# Side-chain substitutions in a minibinder against a Bacillales phosphohydrolase

The starting design is a helical minibinder of 64 residues that lays its first and third helices against the target, a phosphohydrolase from Bacillales (possibly one domain of it).

Target sequence: MTSLFIVPESKLSVDATHYVRELSTQTLFNHLMRTYAFGYMIAQKNDLNIDMELLYLGAIMHDLGLTEPFADRERTFEIEGGEAACHFLVQHGYPIEKAEIVQKAVELHATVEAEKNQPEIALVHLGVMVDAGFRVDLFPKDLVQQIIEDYPRLGINQKMIEHFTYQLQKKNDTKLIPIIEAAKHHSHFSE

Starting binder: MNYRKKYLKHYIKVGKAMAKDSENAKKFFKIAKETSKNIDKMSEEEYFDAIDDLFELLILLFKE

Folding the sequences together gives this model.
């Protein structure tokens, strides 16, 4: 079945997808793509005016700080990931003001945040929450099933618990405690 | 741990940045205020139900 969401096909988006795929396990990559799918669907369902490529880049890069090159750096994985994302995007010709919005979406994806007229930041967070099991009821079950068939979960809840536990232990990032609990208790999905 | 208060504070901040004088904004802040008032007594299920309501209302605020 053809997807109900559009994956951007610009050279920038293709290069960013390749970059993220090279750094990610299939389990993590599928989570990033489902995050985009859910964020896209929230925007479409509600007729929100969004920059679709910006949303895509924010979604697929949001866990960059959990990948091997960045996971052991000093700052929280969100900050390290956001900086890495911005650097990559500027190097590939993305306008700096848009790259900084993606950076903000990545830095803030674990908490809700919004700027007036910049729904993409909140949509990355909301997509993450849906993939964690929050408000899956917003979508028809067959649509959710199709997204998961296209991008299987492959044990993502346990994988994310492992990543977050590592970050919590290494960096004392205590905001991850409720996120770990949510991953354990609000899973709507079979793994 | 005060993670509930920290997360709710982010919702309140977003609501203040997004909200117009509307019924959805009134509902958003009413739920946020009641959740804050009861936050130490709420079960995890009650807390996440409140967050789910704020999630939906946030989306509606973007439409305004």
């Amino acid at each position: 079945m053809t997807s109900l969401f559009i994956v951007p096909e610009s050279k920038l988006s293709v290069d960013a997808t390749h970059y993220v795929r090279e750094l990610s396990t299939q389990t993590l990559f599928n989570h990033l793509m489902r995050t985009y799918a859910f964020g896209y669907m929230i925007a479409q369902k509600n007729d929100l005016n969004i920059d679709m490529e910006l949303l895509y880049l924010g979604a697929i890069m949001h866990d960059l700080g959990l990948t091997e090159p960045f996971a052991d750096r000093e700052r929280t994985f969100e900050i390290e990931g956001g900086e890495a994302a911005c650097h990559f995007l500027v190097q590939h010709g993305y306008p700096i003001e848009k790259a900084e919005i993606v950076q903000k979406a990545v830095e803030l994806h674990a908490t809700v945040e919004a700027e007036k007229n910049q729904p993409e930041i909140a949509l990355v967070h909301l997509g993450v929450m849906v993939d964690a099991g929050f408000r899956v009821d917003l979508f028809p079950k067959d649509l959710v099933q199709q997204i998961i068939e296209d991008y299987p979960r492959l044990g993502i809840n346990q994988k994310m618990i492992e990543h977050f536990t590592y970050q919590l232990q290494k960096k004392n990032d205590t905001k991850l405690i409720p996120i770990i609990e949510a991953a354990k208790h609000h899973s709507h999905f079979s793994e | 741990m005060n993670y509930r208060k920290k997360y709710l504070k982010h919702y309140i901040k977003v609501g203040k940045a997004m909200a117009k004088d509307s019924e959805n904004a009134k509902k958003f802040f009413k739920i946020a205020k009641e959740t804050s008032k009861n936050i130490d007594k709420m079960s995890e299920e009650e807390y996440f139900d409140a967050i789910d309501d704020l999630f939906e209302l946030l989306i509606l605020l973007f439409k305004e």

On the binder's first helix, Tyr7, His10, Tyr11, Val14 and Met18 cover the target stretch from Thr111 to Ala114. On its third helix, Phe55, Ile59 and Phe62 meet a largely nonpolar surface, while Asp52 and Glu56 engage the target's Arg135.

Every structure and binding outcome here comes from prediction, with nothing measured. Each step is compared with the parent sequence, meaning the best design up to that point.

## Step 1: Arginine in place of Phe62

The binder's Phe62 rests among target residues Leu48, Ala114, Pro119 and Ala122. With arginine there, predicted affinity falls sharply, and the substitution is dropped. The variant has no reliable bound arrangement, plausibly because, in this background, nothing makes up for putting a charge where a ring covered nonpolar surface.

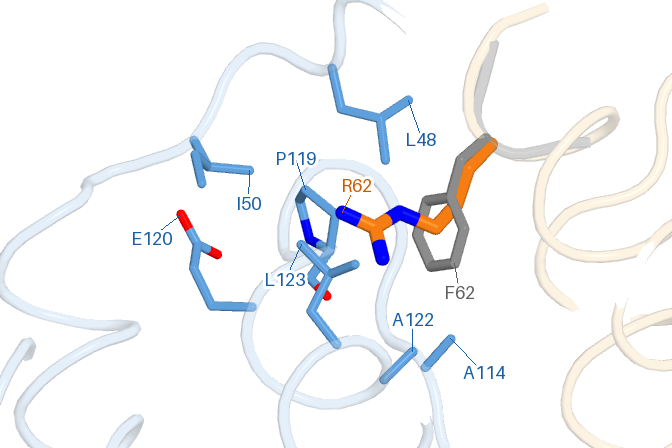
Arginine (orange) in place of binder Phe62 (gray), with target residues in blue, including Leu48, Ala114, Pro119 and Ala122. In every panel, a dashed line is a polar contact in that particular model; the text counts only contacts that most of the models share.

## Step 2: Leucine in place of Lys6

Lys6, on the binder's first helix, makes no lasting contact with the target. The leucine variant underperforms in silico, so lysine stays. Its placement on the target becomes uncertain, which no lost contact explains.

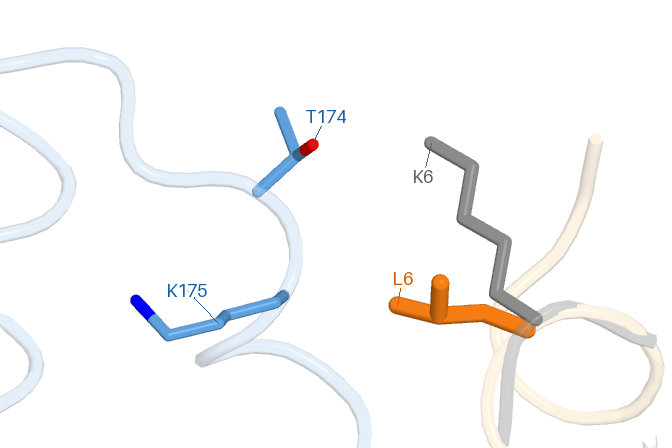
Leucine in place of binder Lys6, with target Thr174 and Lys175.

## Step 3: Lysine in place of His10

One turn along, the binder's His10 leans on target Thr111. Predicted binding is improved with lysine, which joins the parent sequence.

Lys10 only grazes target Thr111 and Val112. Elsewhere, binder Lys63 gains contact with target Leu48, and binder Lys13 loses its salt bridge to target Glu113. A flexible cation may suit this acidic neighborhood, but the contacts give no clear reason for the gain.

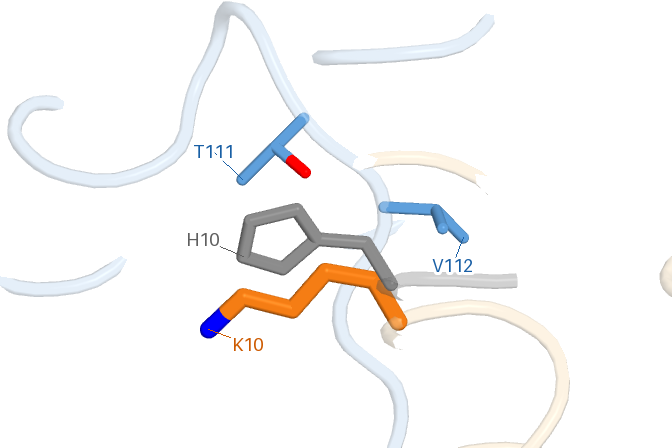
Lysine in place of binder His10, with target Thr111 and Val112.

## Step 4: Arginine in place of Phe62, with Lys10 present

In the new parent sequence, Phe62 still sits against target Leu48, Ala114, Pro119 and Ala122. This time predicted affinity rises sharply, and Arg62 is carried forward.

The binder shifts, and the arginine hydrogen-bonds to the backbone of target Glu115 and Asn117. Binder Tyr3 picks up target Ile177 and Glu181, while binder Tyr7 trades its hydrogen bond to target His125 for contact with Pro178. The binder also gives up Val14's contact with target Ala114 and Asp52's backbone hydrogen bond to target Arg135.

Arginine is a good donor to backbone carbonyls, which probably helps hold the new position. This variant differs from that of step 1 only at residue 10, so the predicted benefit of Arg62 depends on its background.

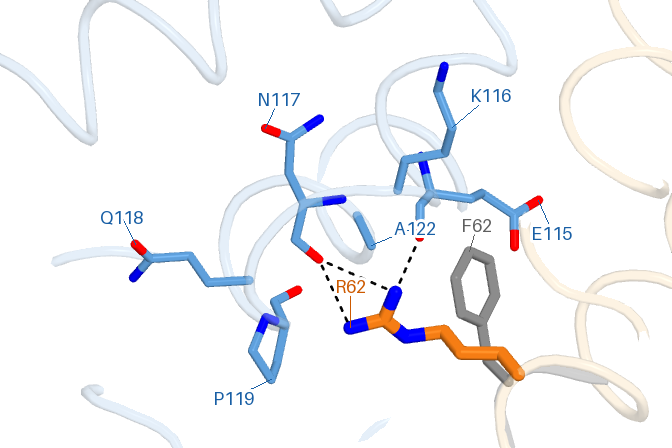
Arginine in place of binder Phe62, with target Glu115, Lys116, Asn117, Gln118, Pro119 and Ala122.

## Step 5: Glutamate in place of Lys13

In the shifted complex, binder Lys13 again pairs with target Glu113, though it also lies near the positive target Lys116. Predicted binding is reduced by reversing its charge, and Lys13 remains.

Glu13 now faces a like charge in target Glu113. Binder Lys10 forms a salt bridge to that glutamate and settles against it and target Val112, but apparently not enough to offset the repulsion.

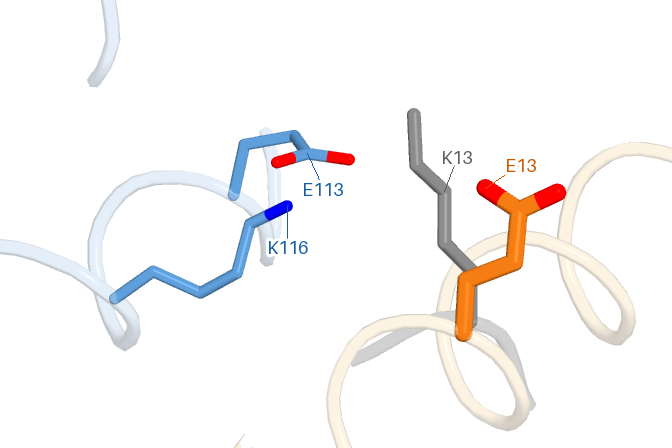
Glutamate in place of binder Lys13, with target Glu113 and Lys116.

## Step 6: Glutamine in place of Phe48

Phe48, early in the binder's third helix, lies against target Glu181, Ala182 and His186. Glutamine underperforms by a wide margin in silico and is discarded. No dependable complex emerges, suggesting that a flexible polar amide cannot replace the broad nonpolar face of the ring.

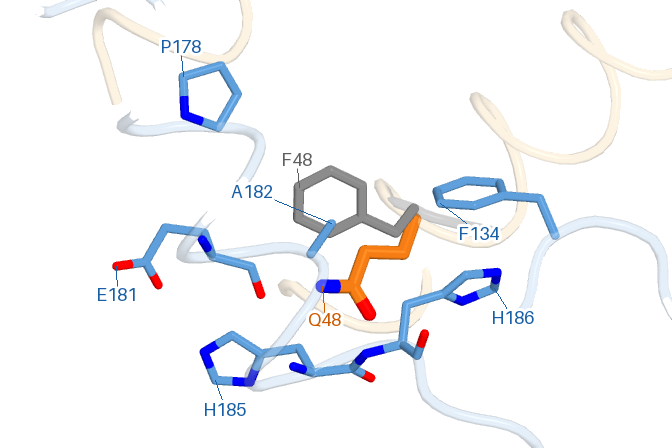
Glutamine in place of binder Phe48, with target residues including Phe134, Glu181, Ala182 and His186.

## Step 7: Phenylalanine in place of Tyr7

Binder Tyr7 rests on target Pro178, and this substitution removes only its hydroxyl. Predicted affinity falls, so tyrosine is retained. Phenylalanine touches the same proline, leaving the result unexplained by contacts. The hydroxyl may simply suit a partly solvated position.

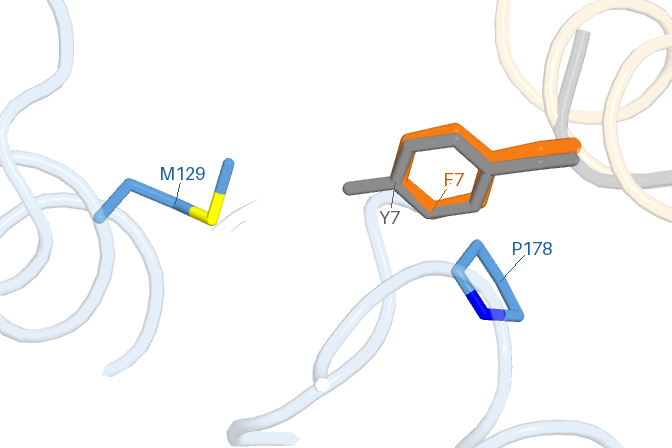
Phenylalanine in place of binder Tyr7, with target Met129 and Pro178.

## Step 8: Arginine in place of Leu58

Leu58, on the binder's third helix, just brushes target Val112 and Glu115. With arginine, predicted binding is greatly reduced, and the parent sequence stands. The variant cannot be placed with confidence. Despite its light contact, leucine may fill space between the binder's helices and the target that cannot accommodate a long, charged chain.

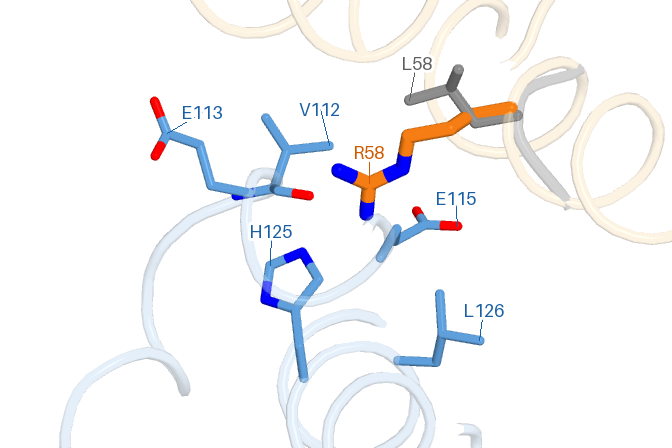
Arginine in place of binder Leu58, with target Val112, Glu113, Glu115, His125 and Leu126.

## Step 9: Arginine in place of Phe55

The binder's Phe55 nestles among target Leu126, Met129, Val130, Phe134 and Arg135. Predicted affinity falls steeply with arginine, so Phe55 stays. The complex is no longer well defined, probably because the substitution pushes a charge into a hydrophobic patch, right beside the target's own positive Arg135.

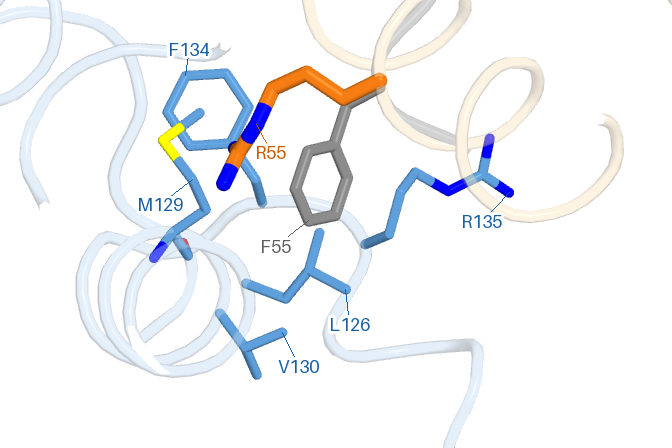
Arginine in place of binder Phe55, with target Leu126, Met129, Val130, Phe134 and Arg135.

## Step 10: Histidine in place of Asp52

Binder Asp52 touches target Phe134, Arg135 and His186, forming a salt bridge with that arginine and a hydrogen bond to its backbone. The histidine variant underperforms severely in silico and is set aside. It finds no convincing position on the target. A compact carboxylate can both accept a backbone hydrogen bond and pair with a cation, a combination that a bulkier, mostly neutral ring is unlikely to match.

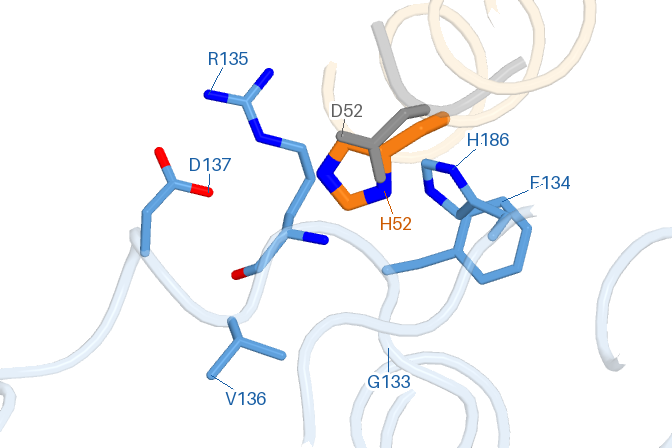
Histidine in place of binder Asp52, with target residues including Phe134, Arg135 and His186.

## Step 11: Asparagine in place of Met18

Met18, late in the binder's first helix, lies along target Glu115. Predicted binding is much reduced with asparagine, and methionine is kept. The binding mode becomes uncertain. A short polar side chain may fail to reach the target, and asparagine's low helix propensity could add to the cost.

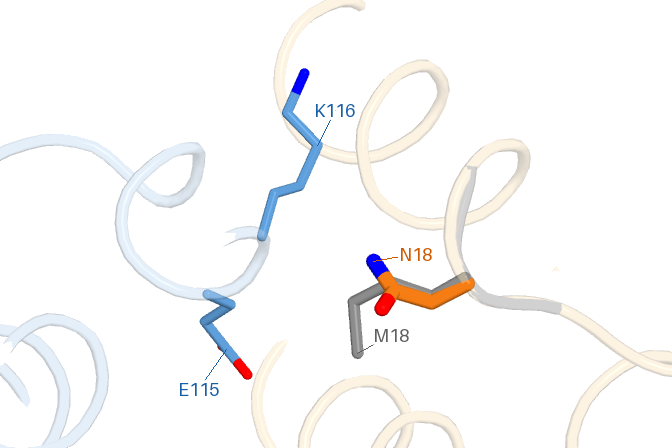
Asparagine in place of binder Met18, with target Glu115 and Lys116.

## Step 12: Proline in place of Glu44

At the start of the binder's third helix, Glu44 touches target His185 and sits near the similarly charged target Glu181. The proline variant outperforms the parent sequence in silico and takes its place.

Pro44 keeps the histidine contact, and binder Arg4 gains a salt bridge to target Glu181. Binder Tyr3 exchanges target Glu181 for Thr174, while binder Asp53 loses its salt bridge to target Arg135. Relief of charge repulsion is a likely reason for the gain, and proline is often comfortable in a helix's first turn, where its missing amide hydrogen matters little.

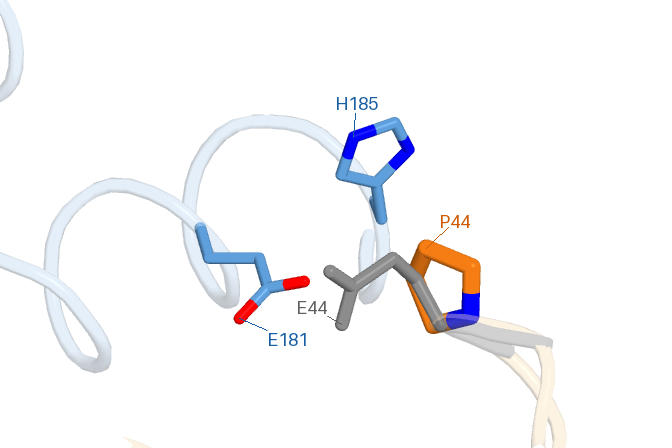
Proline in place of binder Glu44, with target Glu181 and His185.

## Step 13: Methionine in place of Tyr3

Near the binder's N terminus, Tyr3 covers target Thr174, Ile177 and Pro178. Predicted affinity falls with methionine, which is not adopted. It reaches the same residues, so the contacts alone do not explain the difference. A rigid, flat ring may cover them better than a flexible chain.

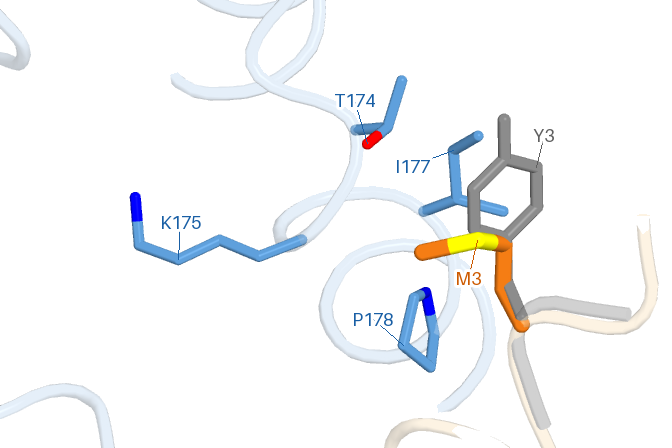
Methionine in place of binder Tyr3, with target Thr174, Lys175, Ile177 and Pro178.

## Step 14: Valine in place of Ile12

Ile12, on the binder's first helix, has no consistent partner on the target. Predicted binding is essentially unchanged, and the parent sequence keeps isoleucine. Valine also stays clear of the target, so trimming one carbon here presumably leaves the interface alone.

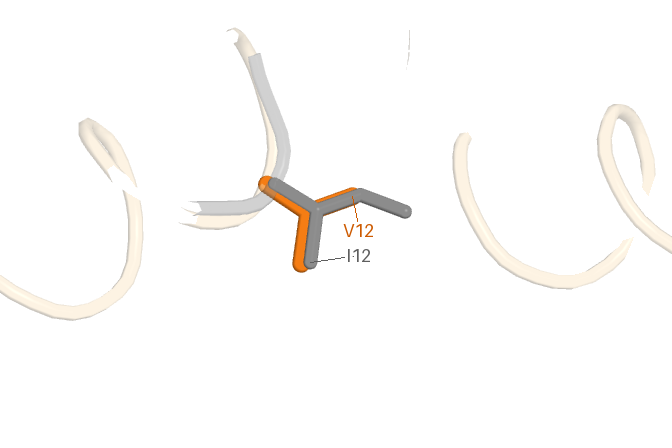
Valine in place of binder Ile12, with no target residue near enough to show.

## Step 15: Histidine in place of Asp52, with Pro44 present

Binder Asp52 now lacks its salt bridge, but still touches target Phe134, Arg135 and His186 and hydrogen-bonds to the arginine's backbone. Once more, predicted binding is greatly reduced, and aspartate stays. No trustworthy complex results, which suggests that aspartate's size and hydrogen bonding matter beyond any charge pairing.

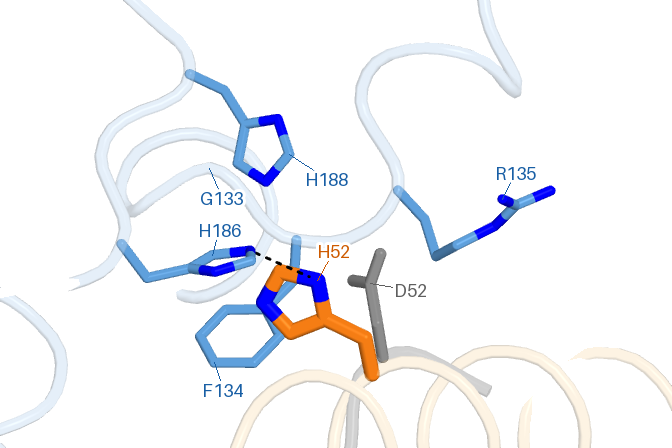
Histidine in place of binder Asp52, with target Gly133, Phe134, Arg135, His186 and His188.

## Step 16: Valine in place of Asp49

Asp49, on the binder's third helix, makes only glancing contact with target His186. Valine underperforms in silico and is left out. It touches the histidine just as lightly, while binder Asp52 and Asp53 regain salt bridges to target Arg135. Those contacts do not account for the decline, though a β-branched hydrophobic residue may be a poor fit for an exposed helical site.

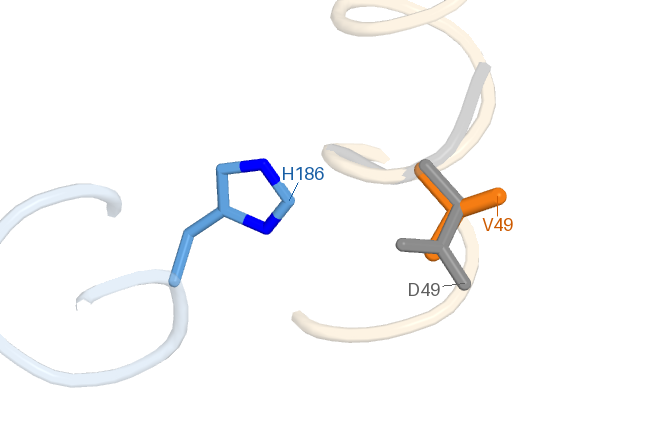
Valine in place of binder Asp49, with target His186.

## Step 17: Lysine in place of Phe48

The binder's Phe48 now contacts target Phe134, Glu181, Ala182 and His186. Lysine brings a large fall in predicted affinity, so the ring is retained. Although target Glu181 offers a possible charge partner, the variant has no reliably modelled position. Together with the glutamine result, this points to a need for aromatic or hydrophobic bulk.

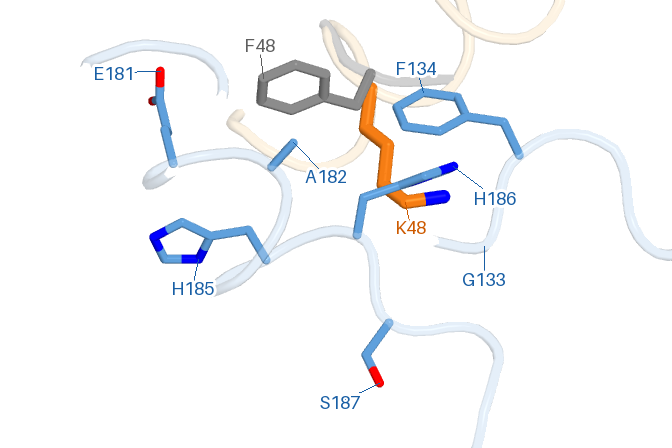
Lysine in place of binder Phe48, with target residues including Phe134, Glu181, Ala182 and His186.

## The final design

The best design has lysine in place of His10, proline in place of Glu44 and arginine in place of Phe62. It far outperforms the starting design in silico, and its interface is confidently predicted.

Final binder: MNYRKKYLKKYIKVGKAMAKDSENAKKFFKIAKETSKNIDKMSPEEYFDAIDDLFELLILLRKE

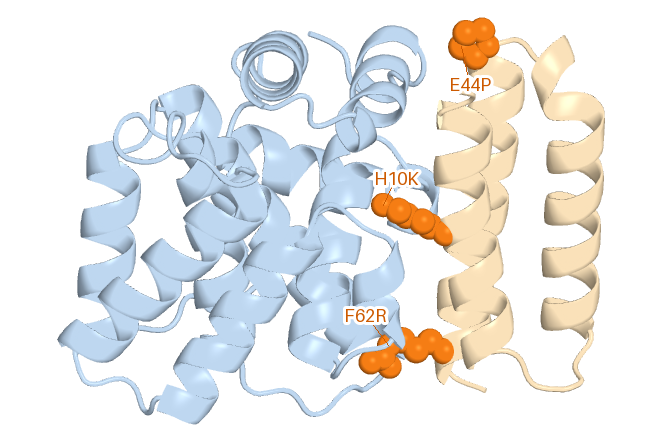
The whole final complex, with the target in pale blue, the binder in pale orange and the side chains that differ from the start as orange spheres.

## What this target wants from a binder

The predictions favor an aromatic center on the binder's third helix. Phe55 covers target Leu126, Met129, Val130 and Phe134, and binder Phe48 spans target Phe134, Ala182 and His186, with the binder's aliphatic Ile51, Leu58 and Ile59 alongside. On the first helix, they favor tyrosines at binder positions 3 and 7, over target Pro178, and methionine over asparagine at 18. Binder Tyr11 and Val14, neither of them varied, cover target Val112.

Around that center, the favored complex has matched polar groups. Binder Asp52 and Glu56 engage target Arg135, binder Arg4 pairs with target Glu181, and binder Lys63 hydrogen-bonds to target Asn46. The binder's Arg62 reaches the target backbone at Glu115 and Asn117, a benefit seen with lysine but not histidine at binder position 10. Proline is preferred to glutamate at binder position 44.

The predictions argue against polar or charged replacements at binder positions 48, 55 and 58, histidine at 52, and acidic side chains close to target Glu113 or Glu181. They also give no reward for adding hydrophobic residues at binder positions 6 and 49, which have little or no contact with the target.